The target is a DUF2093 domain-containing protein.

Target sequence: MNRFEGSGNREAKIRYLDGDFQIVLPGSHVTCATSGKLIPLDELRYWSVARQEPYADAEASFEGDKRAGILPNQRR

Starting antibody Fv, with heavy chain (HC) and light chain (LC) each numbered sequentially: VH: EVQLQQSGTVLARPGASVKMSCEASGYNFTYSDMHWVKQRPGQGLEWIGAIYPYDGDTSYIQKFKGKAKLTAVTSTTSVYMELSSLTNEDSAVYYCTLEIGNQGLQYWGQGTLVTVSA VL: EIVLTQSPVTLSVTPGDSVSLSCRASRDVELDLHWFQQTSHESPRLLIKYASILQSGIPSRFSGSGSGTDFTLSINSVETEDFGMYFCQQDFSLPITFGGGTKLEIK

Here is the predicted structure of the unmutated complex.
Amino acid sequence: MNRFEGSGNREAKIRYLDGDFQIVLPGSHVTCATSGKLIPLDELRYWSVARQEPYADAEASFEGDKRAGILPNQRR
Amino acid sequence: EVQLQQSGTVLARPGASVKMSCEASGYNFTYSDMHWVKQRPGQGLEWIGAIYPYDGDTSYIQKFKGKAKLTAVTSTTSVYMELSSLTNEDSAVYYCTLEIGNQGLQYWGQGTLVTVSA
Amino acid sequence: EIVLTQSPVTLSVTPGDSVSLSCRASRDVELDLHWFQQTSHESPRLLIKYASILQSGIPSRFSGSGSGTDFTLSINSVETEDFGMYFCQQDFSLPITFGGGTKLEIK
């Protein structure tokens, strides 16, 4: 089975960039790296480029930085 | 907290079958693939296959097709692997392992030791 | 299937030495190459995801580099708890495959 042929109910594979993201494999959602919540792609607003991690909200993003030992001033 | 708890050690005879379990907790079981990995003593890691609990879809490396069978039970958040027609080549530790959100195989069960002897 | 070839097979070092472990893929796997550590009698532990991203909780003396077919895991100043097996793993395409491993042992 080709890993790049995802189903409509599968997690998207995303490359996170500064200010934007690119879809590598299509899907309906991603999973917040700290809370485990499913994030629809049209609601995805927080991520770490350095860790390639998405977050559900600002609180989850802050938690990601804490776990990594990093507390940046800005997130967007 | 994500946890994977595997069933206990199995001693089996050649030709028999074994069914082992991996009970999962602390994450959304339905939407994450569960993988199984074999490790013979003093040897490397060998991927067996995976199951997607949402629809029960499975994939296996060719050598384990017909040898291993993966099933998932959502009500107990458990995955099972059945190995059939056991030989001494099946004597190994078997791990369940989990990737959440394309973040790598971060979570591993403690392993199930299977020993096949006449 | 994609074959991952690790070298050296065994690496004997003294604590405090810095080392590099190699993983070569038989086909281009882009950045979908991950590194694991396995010490005696324990499950594998994810060290590095996507060639170079350090997993949370892993000491900063570990680092990874490479893309495509050539990948390196580096340990700056080996500590006694670092001795054990190291495996690379690809998930660029099914089936998922692991390298044969490098044993890091005390000299």

All structures and effects described here come from computation, and none has been measured by experiment.

The first candidate pairs HC Tyr54Lys in CDR-H2 with LC Leu94Asp in CDR-L3. HC Tyr54 hydrogen-bonds to target Asn9 and rests against it, while LC Leu94 only grazes target Met1. For this variant, the predicted binding affinity improves, and it becomes the working design. HC Lys54 keeps the packing without the hydrogen bond. LC Asp94 lies against target Arg3, forming a salt bridge and a hydrogen bond to its backbone. Elsewhere, HC Asn102 meets target Lys13, and LC Lys49 bonds to the backbone of target Arg51. A carboxylate plausibly suits this basic segment better than leucine, but neither mutation can be credited separately.

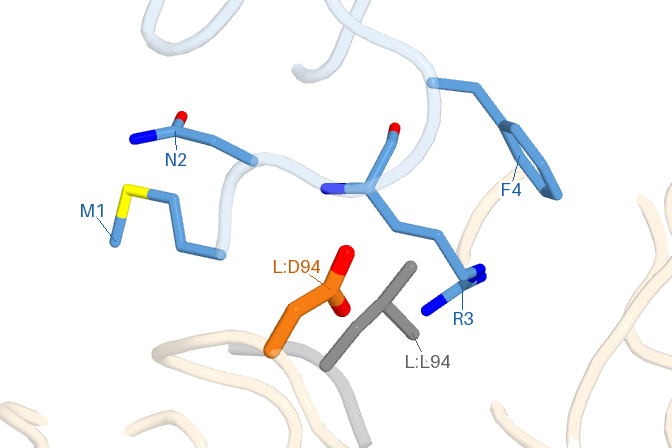
LC Leu94Asp beside target Met1, Arg3 and Phe4, with the old side chain gray, the new one orange and target residues blue. These views use one predicted model apiece and draw its polar contacts as dashes; the text goes by what most predictions agree on, which may be fewer bonds.

The next candidate combines HC Tyr52Asn in CDR-H2 with LC Ile53Tyr in CDR-L2. HC Tyr52 hydrogen-bonds to the backbone of target Asn9 and lies against Arg10; LC Ile53 sits on target Arg51 and Gln52. Computationally, this binder compares very unfavorably with the working design. HC Asn52 finds no stable partner, and LC Tyr53 trades target Arg51 for Ala50. LC Tyr50 gains target Lys13, but HC Lys54 and HC Ile100 lose target Asn9 and Thr31, respectively. Asparagine may be too short, or the new ring may shift the fit.

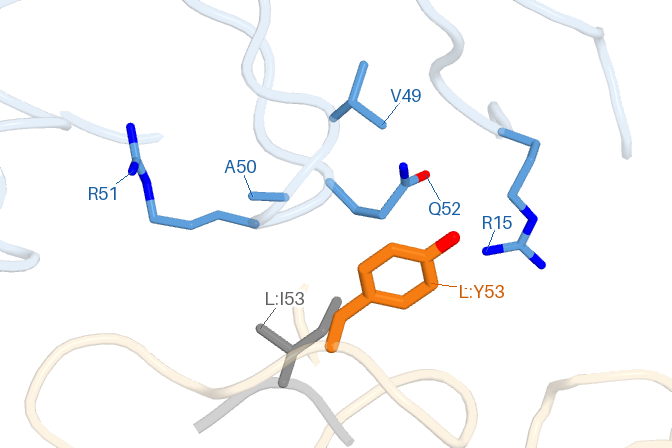
LC Ile53Tyr with target Ala50, Arg51 and Gln52.

Consider HC Ala50Asn with HC Tyr52Asp, both in CDR-H2, replacing the alanine that touches target Phe4 and the tyrosine that spans target Asn9 and Arg10. Relative to the working design, predicted affinity is lowered. Neither new residue holds a lasting contact, and HC Lys54 leaves target Asn9. A polar amide may be a poor substitute for a methyl group beside a phenyl ring.

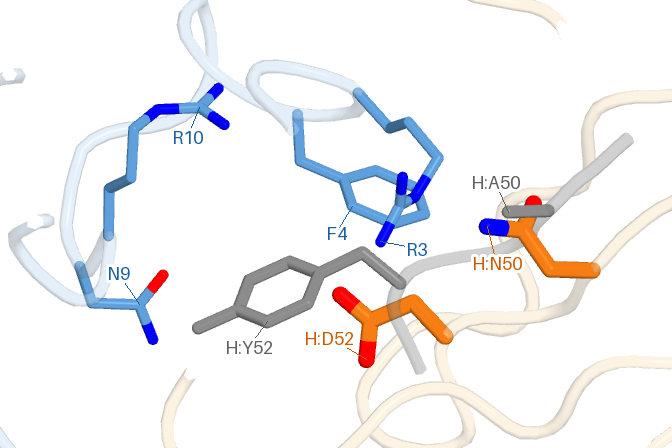
HC Ala50Asn and HC Tyr52Asp near target Phe4, Asn9 and Arg10.

HC Lys54Ser and LC Lys49Asp come next. HC Lys54 leans on target Asn9, and LC Lys49, a framework residue, forms a salt bridge with target Glu53 besides its bond to the Arg51 backbone. With these mutations, the modelled hold on the target loosens sharply. No reliable bound arrangement emerges. Placing an acid opposite target Glu53 could turn attraction into repulsion, although the serine may also contribute.

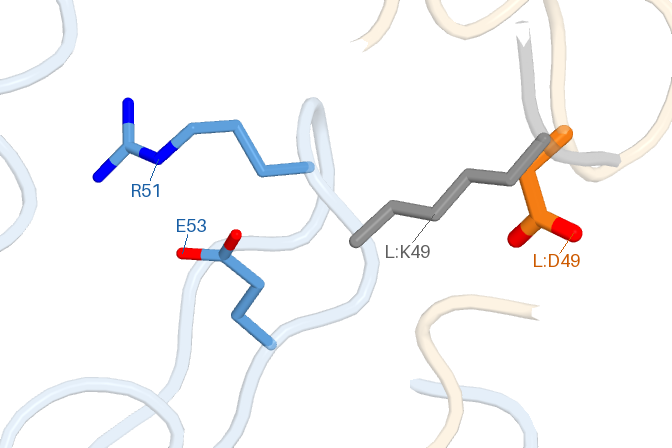
LC Lys49Asp with target Arg51 and Glu53.

Another candidate joins HC Tyr52Gly to LC Lys49Tyr, changing the residues that engage target Asn9 and Arg10 on one side and target Arg51 and Glu53 on the other. Bearing these substitutions, the binder is predicted to bind much less strongly. Its placement on the target is uncertain. Glycine has no side chain to offer and tyrosine cannot form the salt bridge, so both patches probably suffer.

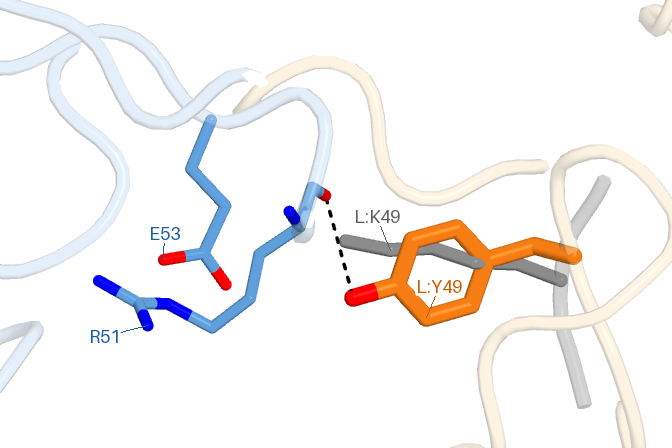
LC Lys49Tyr with target Arg51 and Glu53.

LC Asp91Asn alters a CDR-L3 residue that only brushes target Lys13. For this variant, the computed affinity holds steady, and the working design stays as it is. The asparagine makes no persistent contact. The original charge is apparently too peripheral to matter much.

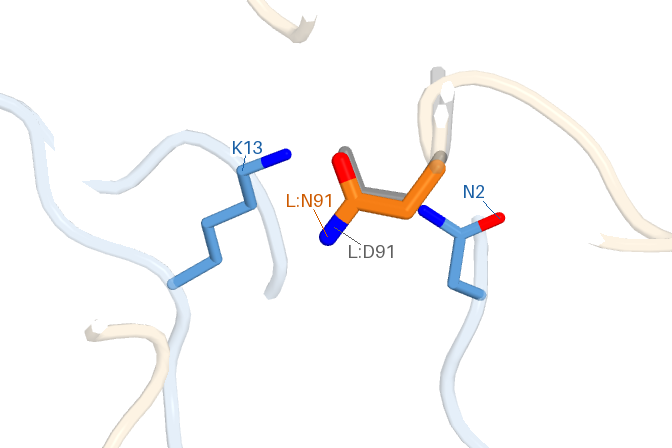
LC Asp91Asn near target Asn2 and Lys13.

HC Thr58Leu is paired with LC Asp94Lys. HC Thr58, in CDR-H2, skims target Phe4, while LC Asp94 makes its salt bridge and backbone hydrogen bond with target Arg3. Computationally, this binder performs comparably to the working design, and neither mutation is kept. The leucine has no steady partner, and the lysine sits near the like charge of target Arg10. The contacts do not explain this tolerance, which suggests that the LC Asp94 salt bridge is dispensable.

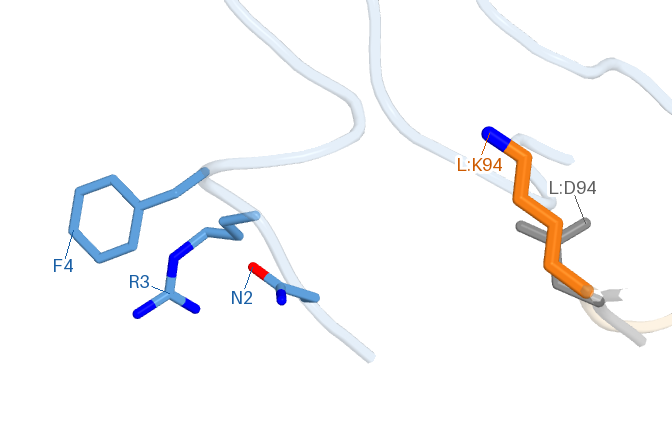
LC Asp94Lys beside target Asn2, Arg3 and Phe4.

Take HC Asn28Leu in CDR-H1 with LC Asp32Met in CDR-L1. HC Asn28 scarcely reaches target Leu38, whereas LC Asp32 forms a salt bridge with target Lys13. Predicted affinity falls far below that of the working design. The leucine now nestles against target Leu38 and the methionine against Lys13, but the salt bridge is gone. LC Lys49 also loses its bond to target Arg51, and LC Asp94 its packing on target Arg3. Added hydrophobic contact likely fails to repay the lost charge pair.

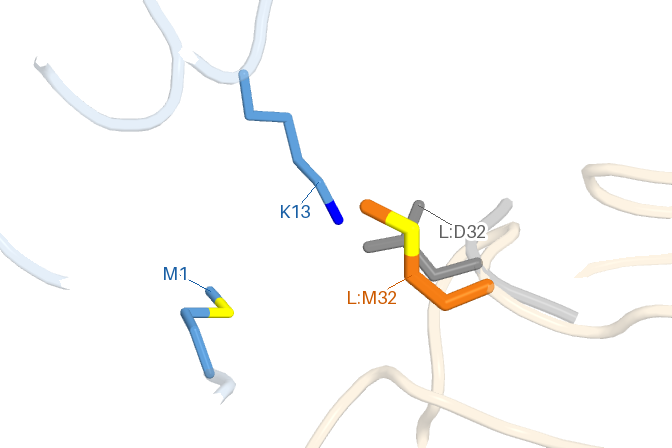
LC Asp32Met with target Met1 and Lys13.

HC Thr58Asp changes only the threonine at the fringe of target Phe4. With this mutation, the predicted hold on the target is essentially unchanged, and the threonine stays. Like leucine before it, aspartate makes no regular contact, so this side chain seems to contribute little.

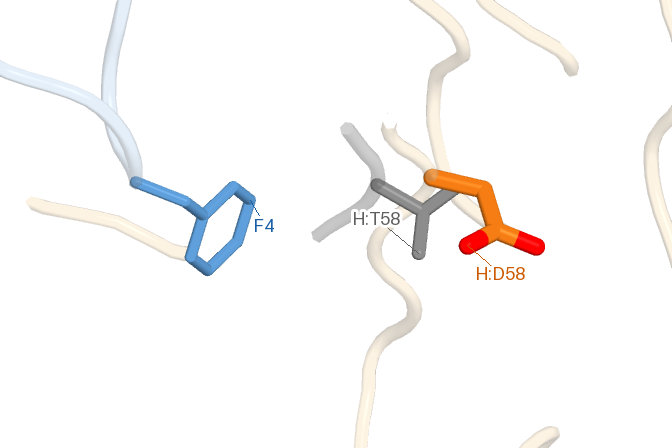
HC Thr58Asp near target Phe4.

HC Asn28Tyr and LC Asp32Phe put aromatic rings in place of the faint contact with target Leu38 and the salt bridge to target Lys13. Bearing both, the binder is expected to bind far more weakly. The model yields no dependable complex. Both candidates lacking LC Asp32 fare badly, suggesting that target Lys13 needs an acidic partner, though both also change HC Asn28.

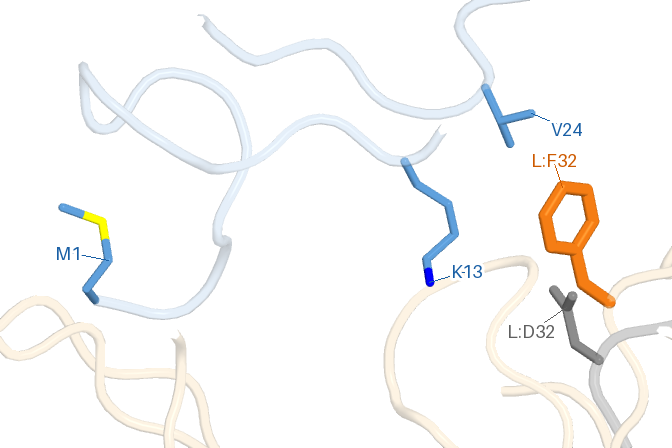
LC Asp32Phe with target Met1, Lys13 and Val24.

The following candidate carries HC Gly101Thr in CDR-H3 and LC Ser56Leu in CDR-L2. The glycine lightly touches target Glu11 and Thr31, and the serine hydrogen-bonds to the backbone of target Arg67. For this variant, predicted affinity declines steeply. The threonine bonds to target Glu11 through both backbone and side chain and presses on Glu11 and Val30, while the leucine rests on target Arg67 without the hydrogen bond. The extra contacts do not account for the drop; strain in CDR-H3 or the lost serine bond might.

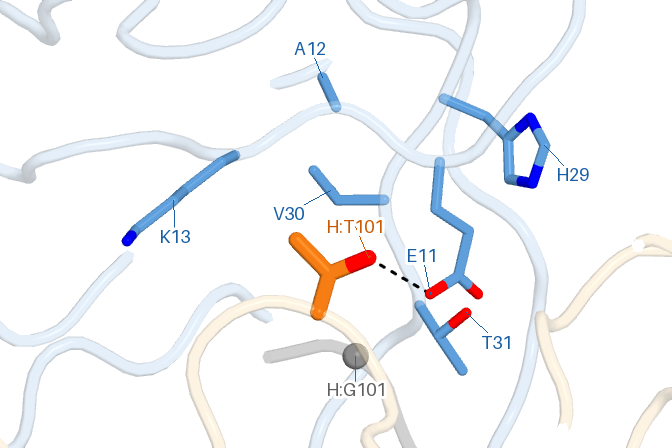
HC Gly101Thr among target Glu11, Val30 and Thr31.

HC Gly101Leu alone changes that same glycine beside target Glu11 and Thr31. Computationally, this binder falls far short of the working design. No convincing binding mode is found. Together with the threonine result, this suggests that there is little room for a side chain here, or that the loop needs a backbone shape available to glycine.

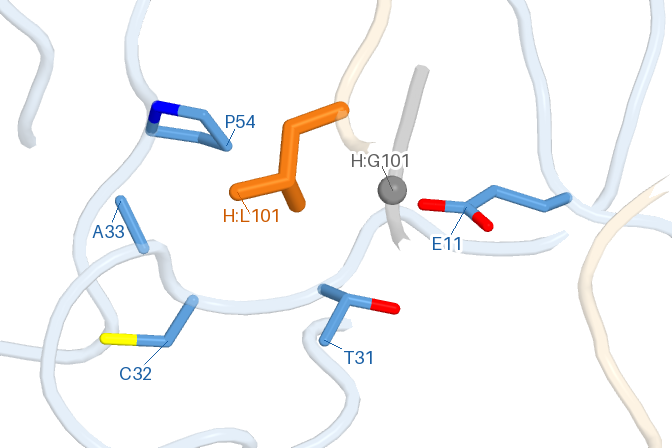
HC Gly101Leu near target Glu11, Thr31 and Pro54.

Now consider HC Asp33Glu in CDR-H1 with HC Asp57Lys in CDR-H2. Both aspartates touch target Phe4, and HC Asp33 also forms salt bridges with target Arg3 and Arg10. Predicted affinity is neither appreciably raised nor lowered, and the pair is not adopted. Glutamate preserves both salt bridges, both new residues still meet target Phe4, and HC Tyr52 and HC Asp55 pick up target Ser7. The arginines seem able to accommodate either length of acid.

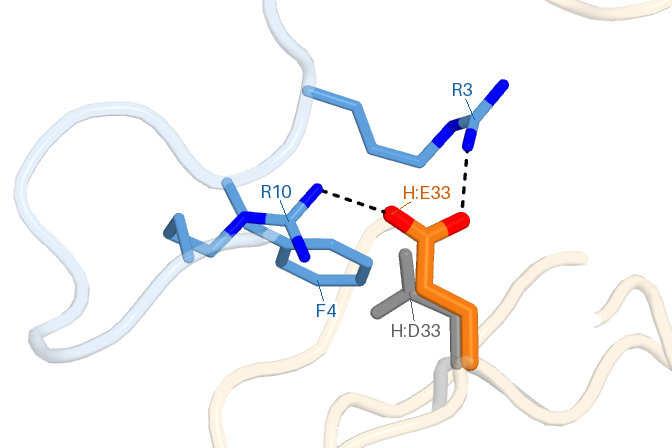
HC Asp33Glu with target Arg3, Phe4 and Arg10.

HC Tyr52Asp returns on its own, replacing the ring that lies on target Arg10 and bonds to the Asn9 backbone. With it, the modelled hold stays about the same, and the tyrosine is retained. The aspartate forms a salt bridge with target Arg10 and touches Phe4. However, HC Lys54 leaves target Asn9 and sits near the like-charged Arg10, and HC Ile100 loses target Thr31. These gains and losses may cancel. The earlier decline with this mutation therefore points to HC Ala50Asn, at least in that combination.

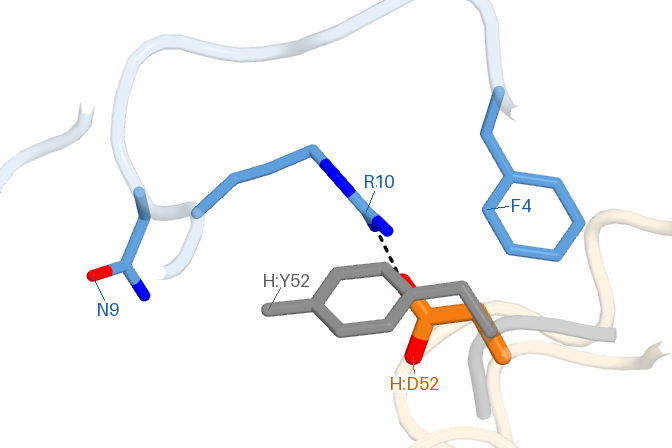
HC Tyr52Asp with target Phe4, Asn9 and Arg10.

HC Asn102Trp changes a CDR-H3 residue that hydrogen-bonds to the backbone of target Ala12 and lies against Lys13. Bearing this substitution, the binder is predicted to bind more strongly, and it becomes the working design. Tryptophan packs against target Phe4, Lys13 and Leu25 and hydrogen-bonds to the Glu11 backbone. HC Asp57, Thr58 and Ser59 now engage target Met1, the threonine through a backbone-to-backbone hydrogen bond, while LC Asp94 loses its packing on target Arg3 but keeps the salt bridge. The large indole probably covers a nonpolar patch that asparagine cannot span.

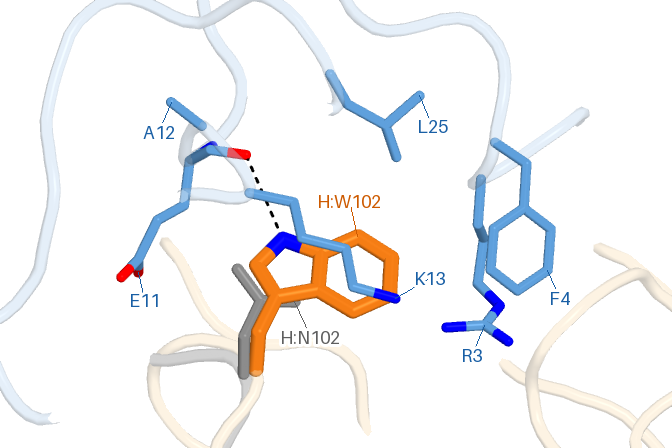
HC Asn102Trp among target Phe4, Glu11, Lys13 and Leu25.

The best design overall carries HC Tyr54Lys, HC Asn102Trp and LC Leu94Asp. Its interface is modelled with confidence, and its predicted binding is far better than that of the starting antibody.

Final sequence: VH: EVQLQQSGTVLARPGASVKMSCEASGYNFTYSDMHWVKQRPGQGLEWIGAIYPKDGDTSYIQKFKGKAKLTAVTSTTSVYMELSSLTNEDSAVYYCTLEIGWQGLQYWGQGTLVTVSA VL: EIVLTQSPVTLSVTPGDSVSLSCRASRDVELDLHWFQQTSHESPRLLIKYASILQSGIPSRFSGSGSGTDFTLSINSVETEDFGMYFCQQDFSDPITFGGGTKLEIK

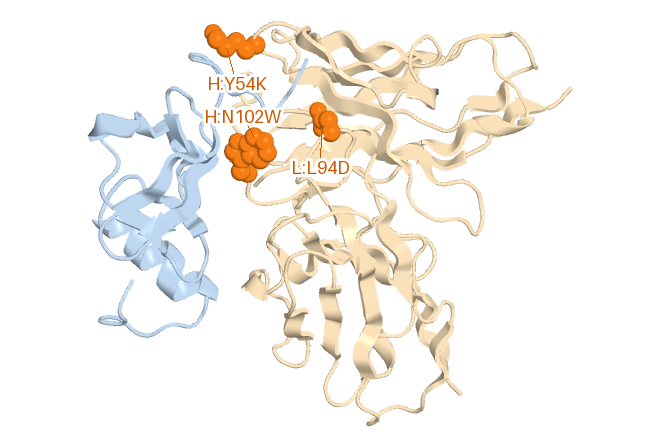
The final complex, with the target pale blue, the binder pale orange and side chains that differ from the start as orange spheres.

Against this target, the predictions favor a large aromatic residue at HC 102, reaching target Phe4, Lys13 and Leu25, next to a glycine at HC 101. These two preferences have the clearest support, since single mutations isolate them. They also favor complementary charges: an acid at HC 33 for target Arg3 and Arg10, aspartate at LC 32 for target Lys13, and lysine at LC 49 for target Glu53, although each was varied only alongside another mutation. HC 52 accepts either tyrosine or aspartate facing target Arg10. On evidence from paired mutations, alanine at HC 50, isoleucine at LC 53 and serine at LC 56 are worth keeping. HC 57, HC 58, LC 91 and LC 94 appear more forgiving.

The predictions argue against adding bulk at HC 101, removing or reversing the charge at LC 49, and trading the LC 32 salt bridge for hydrophobic packing. Extra contacts alone do not reliably improve predicted binding; those that help appear to leave the central charge pairs and the shape of CDR-H3 intact.